Client: My target is the penicillinase repressor: MKPLNLTKRERQIMNIFWNSDKPLSANDIAVQQQDLSKNTIQAVVRKLKNHDLLKVADIGYSGTVLTRLYSPNVTQEDFLAAELSDQSLLNLITNFIETNKDIDTLNNLEKMITERQGELKK

My starting nanobody is: QVQLQESGGGLVQPGSSLRLSCAASGFDFGEAWMHWVRQAPGKGPEWVSSILEDGDLTNYATSVKGRFSISRDNPSKTLYLQMNSLRPEDSAVYYCAAWESDDDTISLDDFPYRGQGTQVTVSS

Computed backbone of the complex, before any changes:
């Protein structure tokens, strides 16, 4: 089950991981987010890891201290799509097609649909 | 009654290889992050390598990267360190250590479990 109701602060922290190009420690988050305590960040990271939204991706070493480093286990796109009903997702796709003025994008979508239809008919 | 017992050390010449083993009991080995730490006379502990509980992620100190390889066999509760191209500066007592807590960080001085160590001496 991928859908999970994240609080505003939990989503804020998850977005930092999605926007990072490298694994981050809880301390790395604390340096960026001065309005959150380290204890709060650690609790959120633990929750996100326990729900498989984050994974341990590396181990950091500085001085005599080892640190867990985390990365997203799901893409932001997949997480957001899982929050939508199939009808809501279809409505968004329909609106994107109806308002898109880039014929190359529409041609690529047509190609993808055709290929997928071929896969299902086999 | 957690026990960690290192073995496989010895006196060898530069360029030699050794394979260290660590036999573990008394804790959930398969859920623990395992580490090798070494300590030369008159120096503090130095982290060598770590391996996650399932073996998918390993990491190494810069001084040993490319020469040492950490591995584990969870059914036999055994941790290994393959040491190739040994140098005199690798001489130390080598300890295995376990990290079971949910903490995000741990100090080398605060590992809850550490063995008695095995001596590695590399001399010409």

How does it sit?

Consultant: With each chain numbered sequentially, the binder's CDR3 runs beside a target strand, its D104, I106 and L108 pairing backbone to backbone with target R68, L66 and T64. Binder W33, W47 and W99 cover target V56, I59, Y61, L66 and R68. All structures and binding changes here are computed predictions, not observations.

Client: What's the likely effect of L52Y/D56S/D103T?

Consultant: Likely a gain in binding, making this the current lead. In CDR2, Y52 reaches target V56, where leucine had no steady contact, while position 56 of the binder stays free. In CDR3, T103 keeps the backbone hydrogen bond to target R68. The aromatic ring may help, but this round isolates no edit.

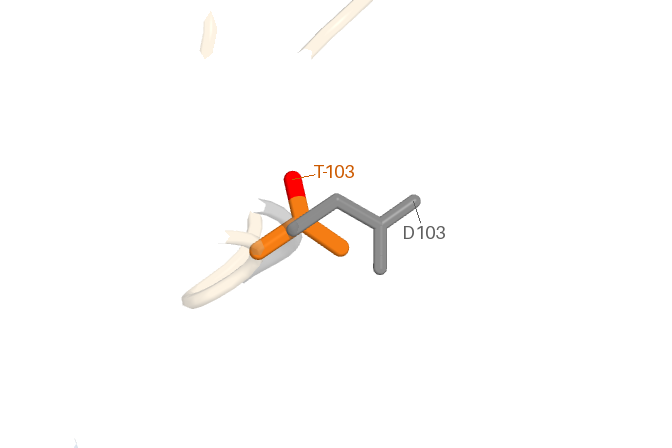
D103T in close-up, with the old side chain gray and the new one orange; target residues, blue when drawn, are too distant here. The close-ups each come from a single predicted structure, whose polar contacts are dashed; only those that persist from model to model count as bonds in the text.

Client: Does D104M/T105R/D109M show enhanced affinity over the current lead?

Consultant: No, predicted affinity is greatly diminished, and no reliable pose emerges. In the lead, D104 touches target A26 and hydrogen-bonds to target Y70, T105 lies against target V65 and T67, and D109 has no steady partner. Longer side chains may disrupt the CDR3 strand pairing.

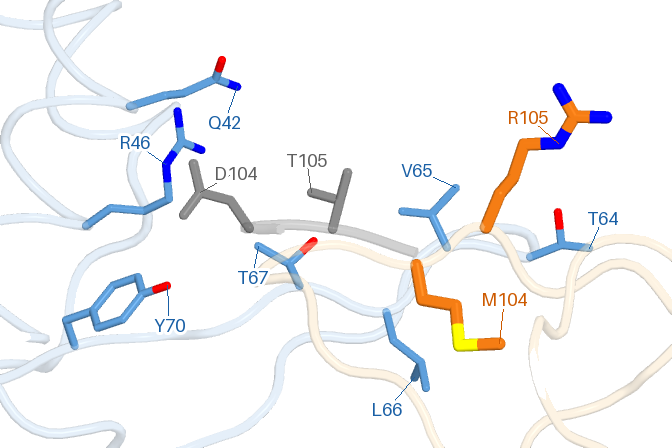
D104M/T105R laid onto the earlier pose, near target V65, T67 and Y70.

Client: Does W33N/N59F/D104V retain less affinity than the current lead?

Consultant: Yes, far less is predicted, with no dependable placement. CDR1 loses the broad ring covering target V56, D58, I59 and R68. Phenylalanine and valine also cannot supply the side-chain hydrogen bonds from binder N59 to target D58 and binder D104 to target Y70. Any of these could matter.

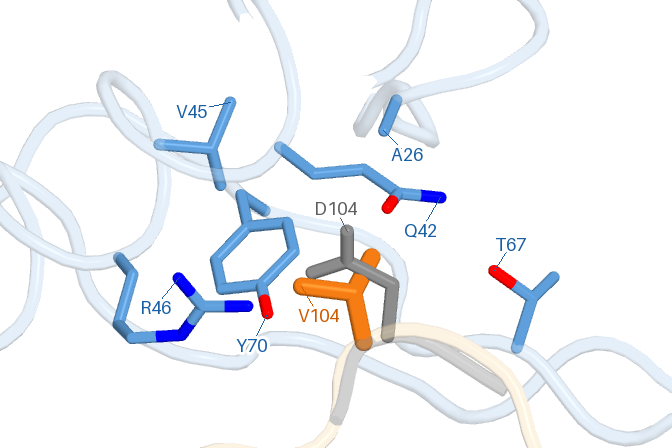
D104V with target A26, Q42, T67 and Y70.

Client: How does W99Q look for binding?

Consultant: Poor; modelled binding deteriorates. This CDR3 tryptophan rests on target L66, T67 and R68, whereas glutamine only grazes R68. Binder E100 gains a backbone bond to that arginine, but packing against target A26, R46 and D58 is lost elsewhere. A broad, flat ring seems better suited here.

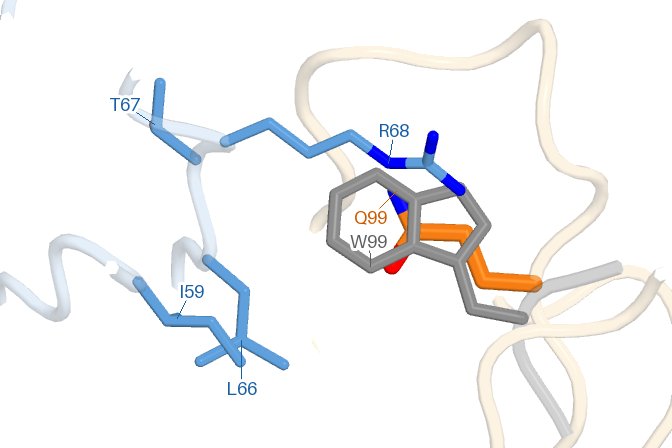
W99Q with target I59, L66, T67 and R68.

Client: Would F111P hurt how this binder sticks?

Consultant: Yes, it's predicted to hurt. F111 in CDR3 helps cover target L66, and proline loses that contact. Binder D104 and T105 also lose packing, although D109 gains a hydrogen bond to target T64. Proline may reshape the loop as well as shrink its hydrophobic surface.

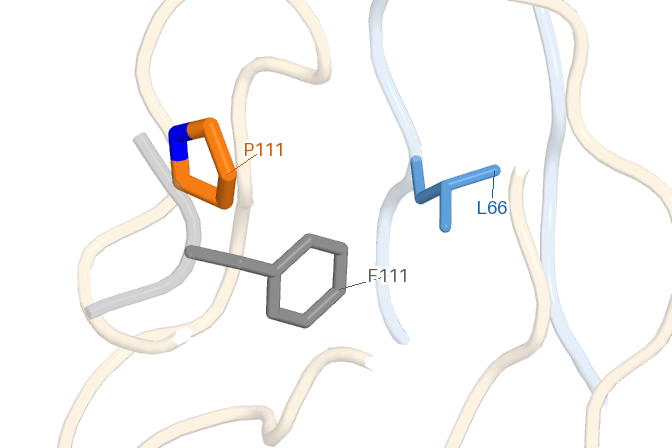
F111P with target L66.

Client: If I introduce D104Y/T105I, what happens to binding?

Consultant: Predicted binding decreases sharply. Y104 reaches target A26, N27 and Q42, but trades the bonds to target R68 and Y70 for a backbone bond to target T67. I105 keeps only target V65. Binder Y52 gains a bond to target K49, while W47 loses its bond to target Y61. Added bulk plausibly displaces the paired strand.

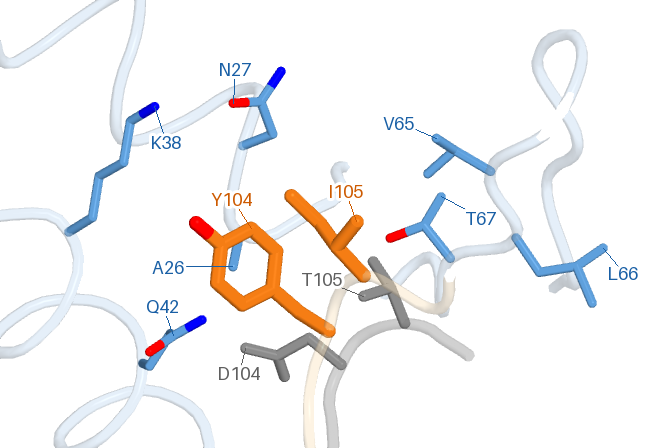
D104Y/T105I with target A26, N27, Q42, V65 and T67.

Client: What's the likely effect of T103Y?

Consultant: Likely a loss in binding. The backbone bond to target R68 survives and binder T105 gains a bond to target T67, but nearby CDR3 residues lose packing against target R46, A26 and V65. The ring may unsettle its neighbors.

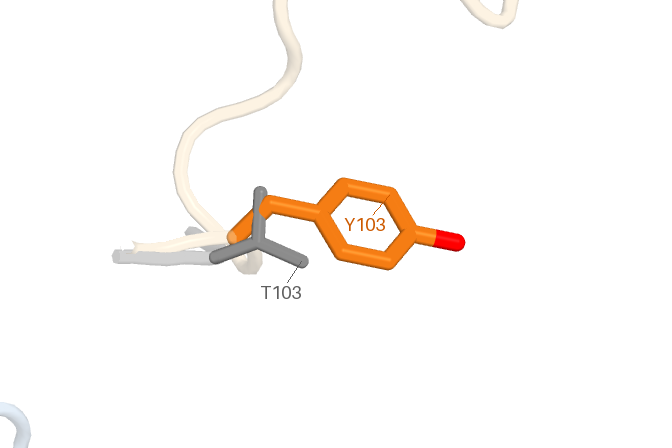
T103Y, with no target residue near enough to draw.

Client: Does W33M/L108Q show enhanced affinity over the current lead?

Consultant: No, computed affinity falls steeply, and the pose becomes uncertain. Besides removing the CDR1 ring, this round puts a polar amide where L108 nestled against target Y61, T64 and L66. Either edit could weaken the cover over this largely hydrophobic face.

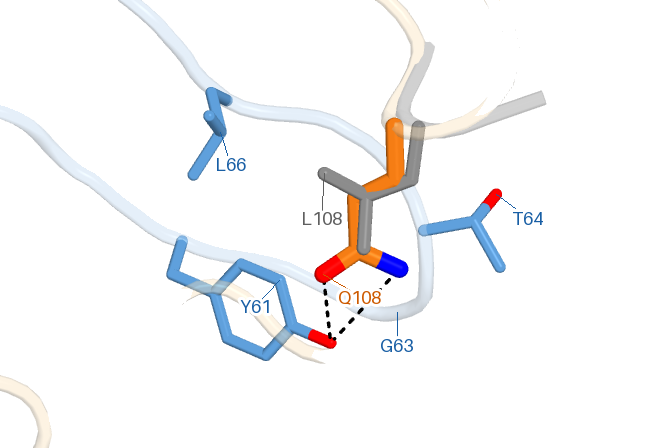
L108Q with target Y61, G63, T64 and L66.

Client: Does D109Y retain less affinity than the current lead?

Consultant: No, it's predicted to hold more, and it becomes the current lead. Aspartate had no lasting contact, while tyrosine lies against T64 in a target loop. Its ring apparently extends the surface CDR3 covers.

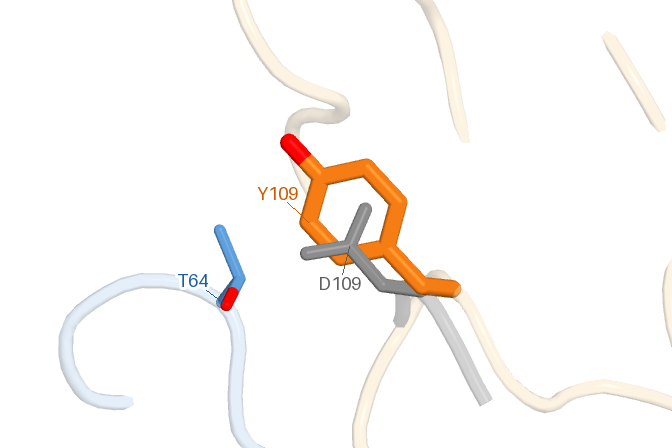
D109Y with target T64.

Client: How does E100G look for binding?

Consultant: Poor; predicted binding weakens. E100 in CDR3 had no regular target partner, and glycine gains a backbone bond to target R68. However, binder D102 and T105 lose their packing against target R46 and V65, respectively. Glycine's flexibility may loosen the loop.

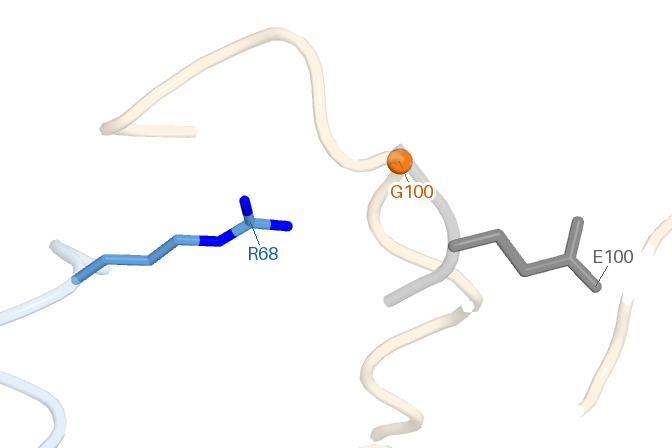
E100G with target R68.

Client: Would H35Q/D104G/I106Y hurt how this binder sticks?

Consultant: Yes, it's predicted to hurt badly, leaving no trustworthy pose. H35 in CDR1 only brushed target I59 and L66, but D104 and I106 paired with the backbone of target R68 and L66. A flexible glycine and a bulky tyrosine could upset that pairing, though their effects can't be separated from H35Q.

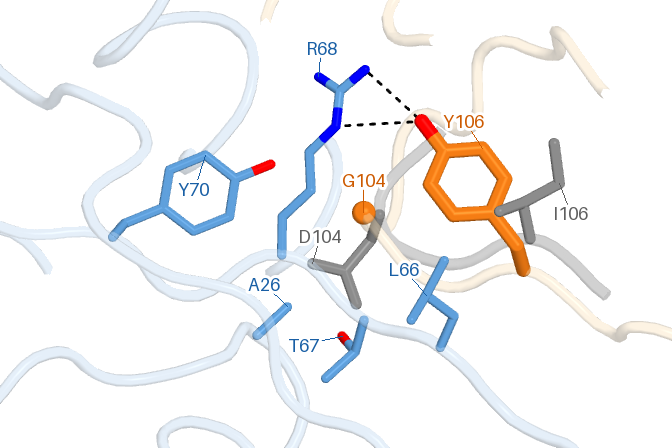
D104G/I106Y with target A26, L66, R68 and Y70.

Client: If I introduce T103L, what happens to binding?

Consultant: Modelled binding decreases. The backbone bond to target R68 gives way to a glancing contact. Since tyrosine also fares worse here, this position seems to prefer a small side chain.

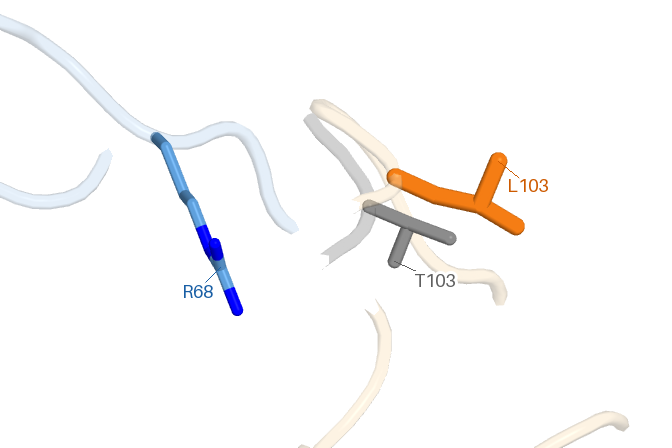
T103L with target R68.

Client: What's the likely effect of S50E?

Consultant: Likely a large loss in binding. Serine in CDR2 just skimmed target I59. Glutamate presses against it, but binder W33 loses its contact with I59, and framework W47 loses both its packing and its backbone bond to target Y61. A longer, charged side chain probably crowds this hydrophobic patch.

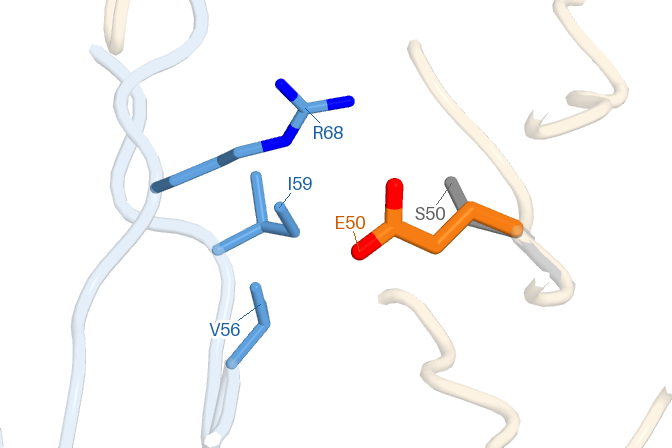
S50E, with the old binder laid onto the new pose, near target V56, I59 and R68.

Client: Does W33V/I106L/S107H show enhanced affinity over the current lead?

Consultant: No, expected affinity is much diminished, with no credible placement. In the lead, W33 covers target V56, I59 and R68, I106 pairs with target L66, and S107 grazes target T64 and V65. Every replacement of W33 so far accompanies a large predicted loss, which suggests its ring matters, although it never changes alone.

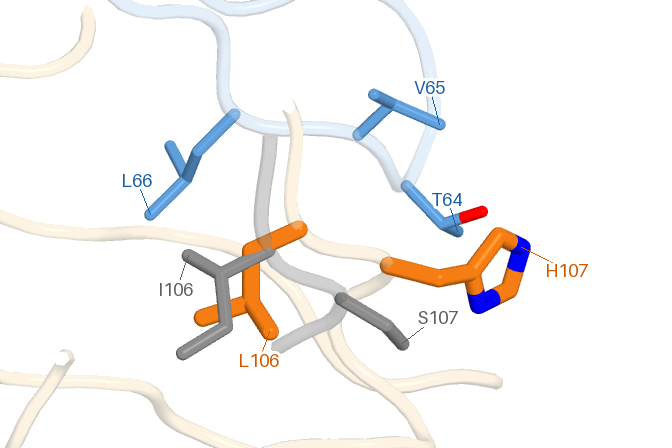
I106L/S107H with target T64, V65 and L66.

Client: Does I106V/S107K retain less affinity than the current lead?

Consultant: Yes, it's predicted to retain less. Valine preserves the backbone pairing and packing with target L66, and lysine, like serine, only brushes target T64 and V65. The contacts don't explain the drop.

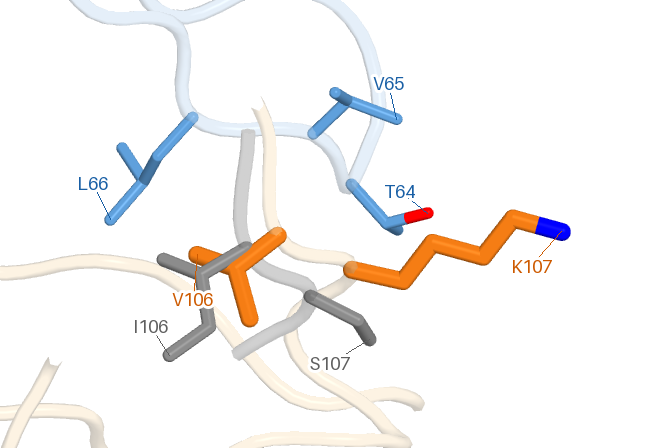
I106V/S107K with target T64, V65 and L66.

Client: How does G30S/I106V look for binding?

Consultant: Unremarkable, with modelled binding about unchanged, so the current lead stays. Position 30 in CDR1 has no steady contact either way, and V106 again holds target L66. Valine appears tolerated, which points to S107K as the likelier cause of the previous round's loss.

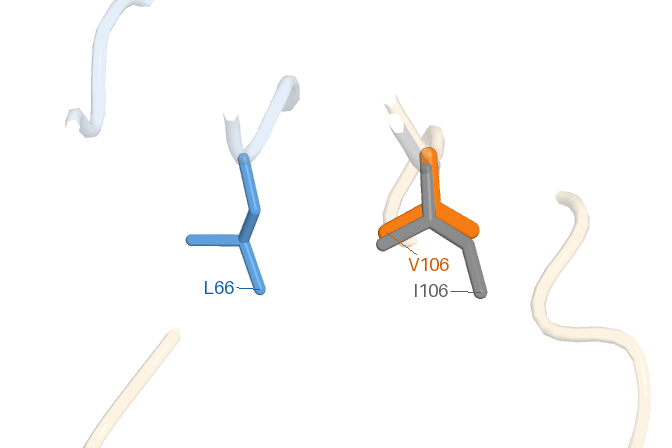
I106V with target L66.

Client: Would I106V/P112D hurt how this binder sticks?

Consultant: No, it's actually predicted to help, and both edits are kept. V106 makes the same contacts with target L66 as isoleucine, and neither residue at 112 steadily touches the target, so the contacts offer no explanation. Since valine brings no gain in its other pairings, P112D is the likelier contributor, perhaps through the shape of CDR3.

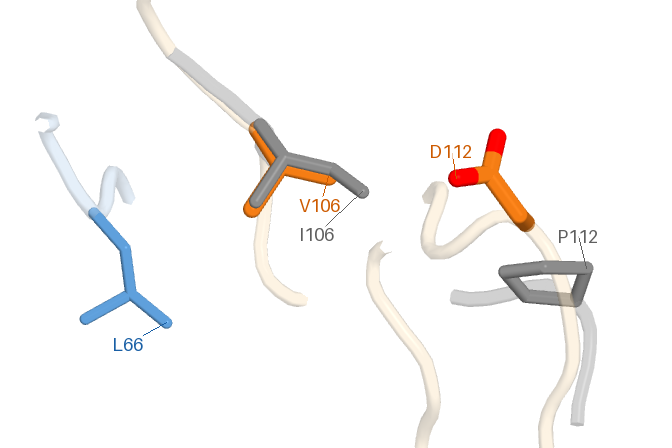
I106V/P112D with target L66.

Client: Which design comes out best overall?

Consultant: The one carrying L52Y/D56S/D103T/I106V/D109Y/P112D. It is predicted to bind far better than the start, with moderate confidence in its interface. Its sequence is: QVQLQESGGGLVQPGSSLRLSCAASGFDFGEAWMHWVRQAPGKGPEWVSSIYEDGSLTNYATSVKGRFSISRDNPSKTLYLQMNSLRPEDSAVYYCAAWESDTDTVSLYDFDYRGQGTQVTVSS

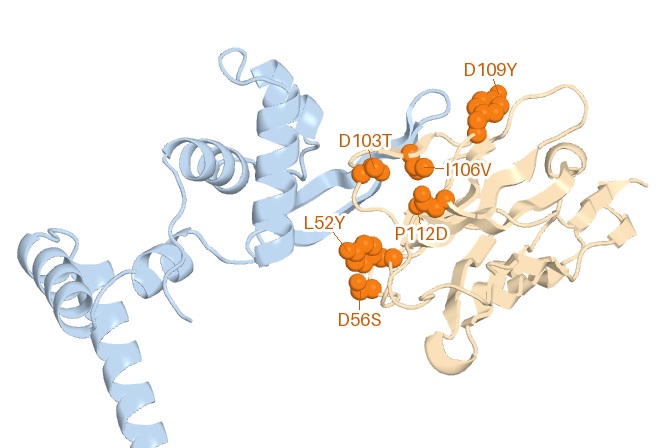
The final complex, with the target pale blue, the binder pale orange and the side chains that differ from the start as orange spheres.

Client: So what does this target want from a binder?

Consultant: The predictions favor a CDR3 whose positions 104, 106 and 108 pair with the backbone of target R68, L66 and T64. That stretch does best with a small residue at 103, aspartate at 104 facing target Y70, threonine at 105, valine or isoleucine at 106, and leucine at 108.

They also favor broad aromatic cover over target V56, I59, Y61, L66 and R68, supplied by binder W33, W47, W99 and F111, with N59 bonding to target D58. Binder Y109 extends that cover to target T64, and Y52 may help at target V56.

They argue against replacing those rings with smaller or polar side chains, putting a long, charged residue at binder position 50, or adding bulk at 103 to 105. Glycine at 100, proline at 111 and probably lysine at 107 are disfavored too.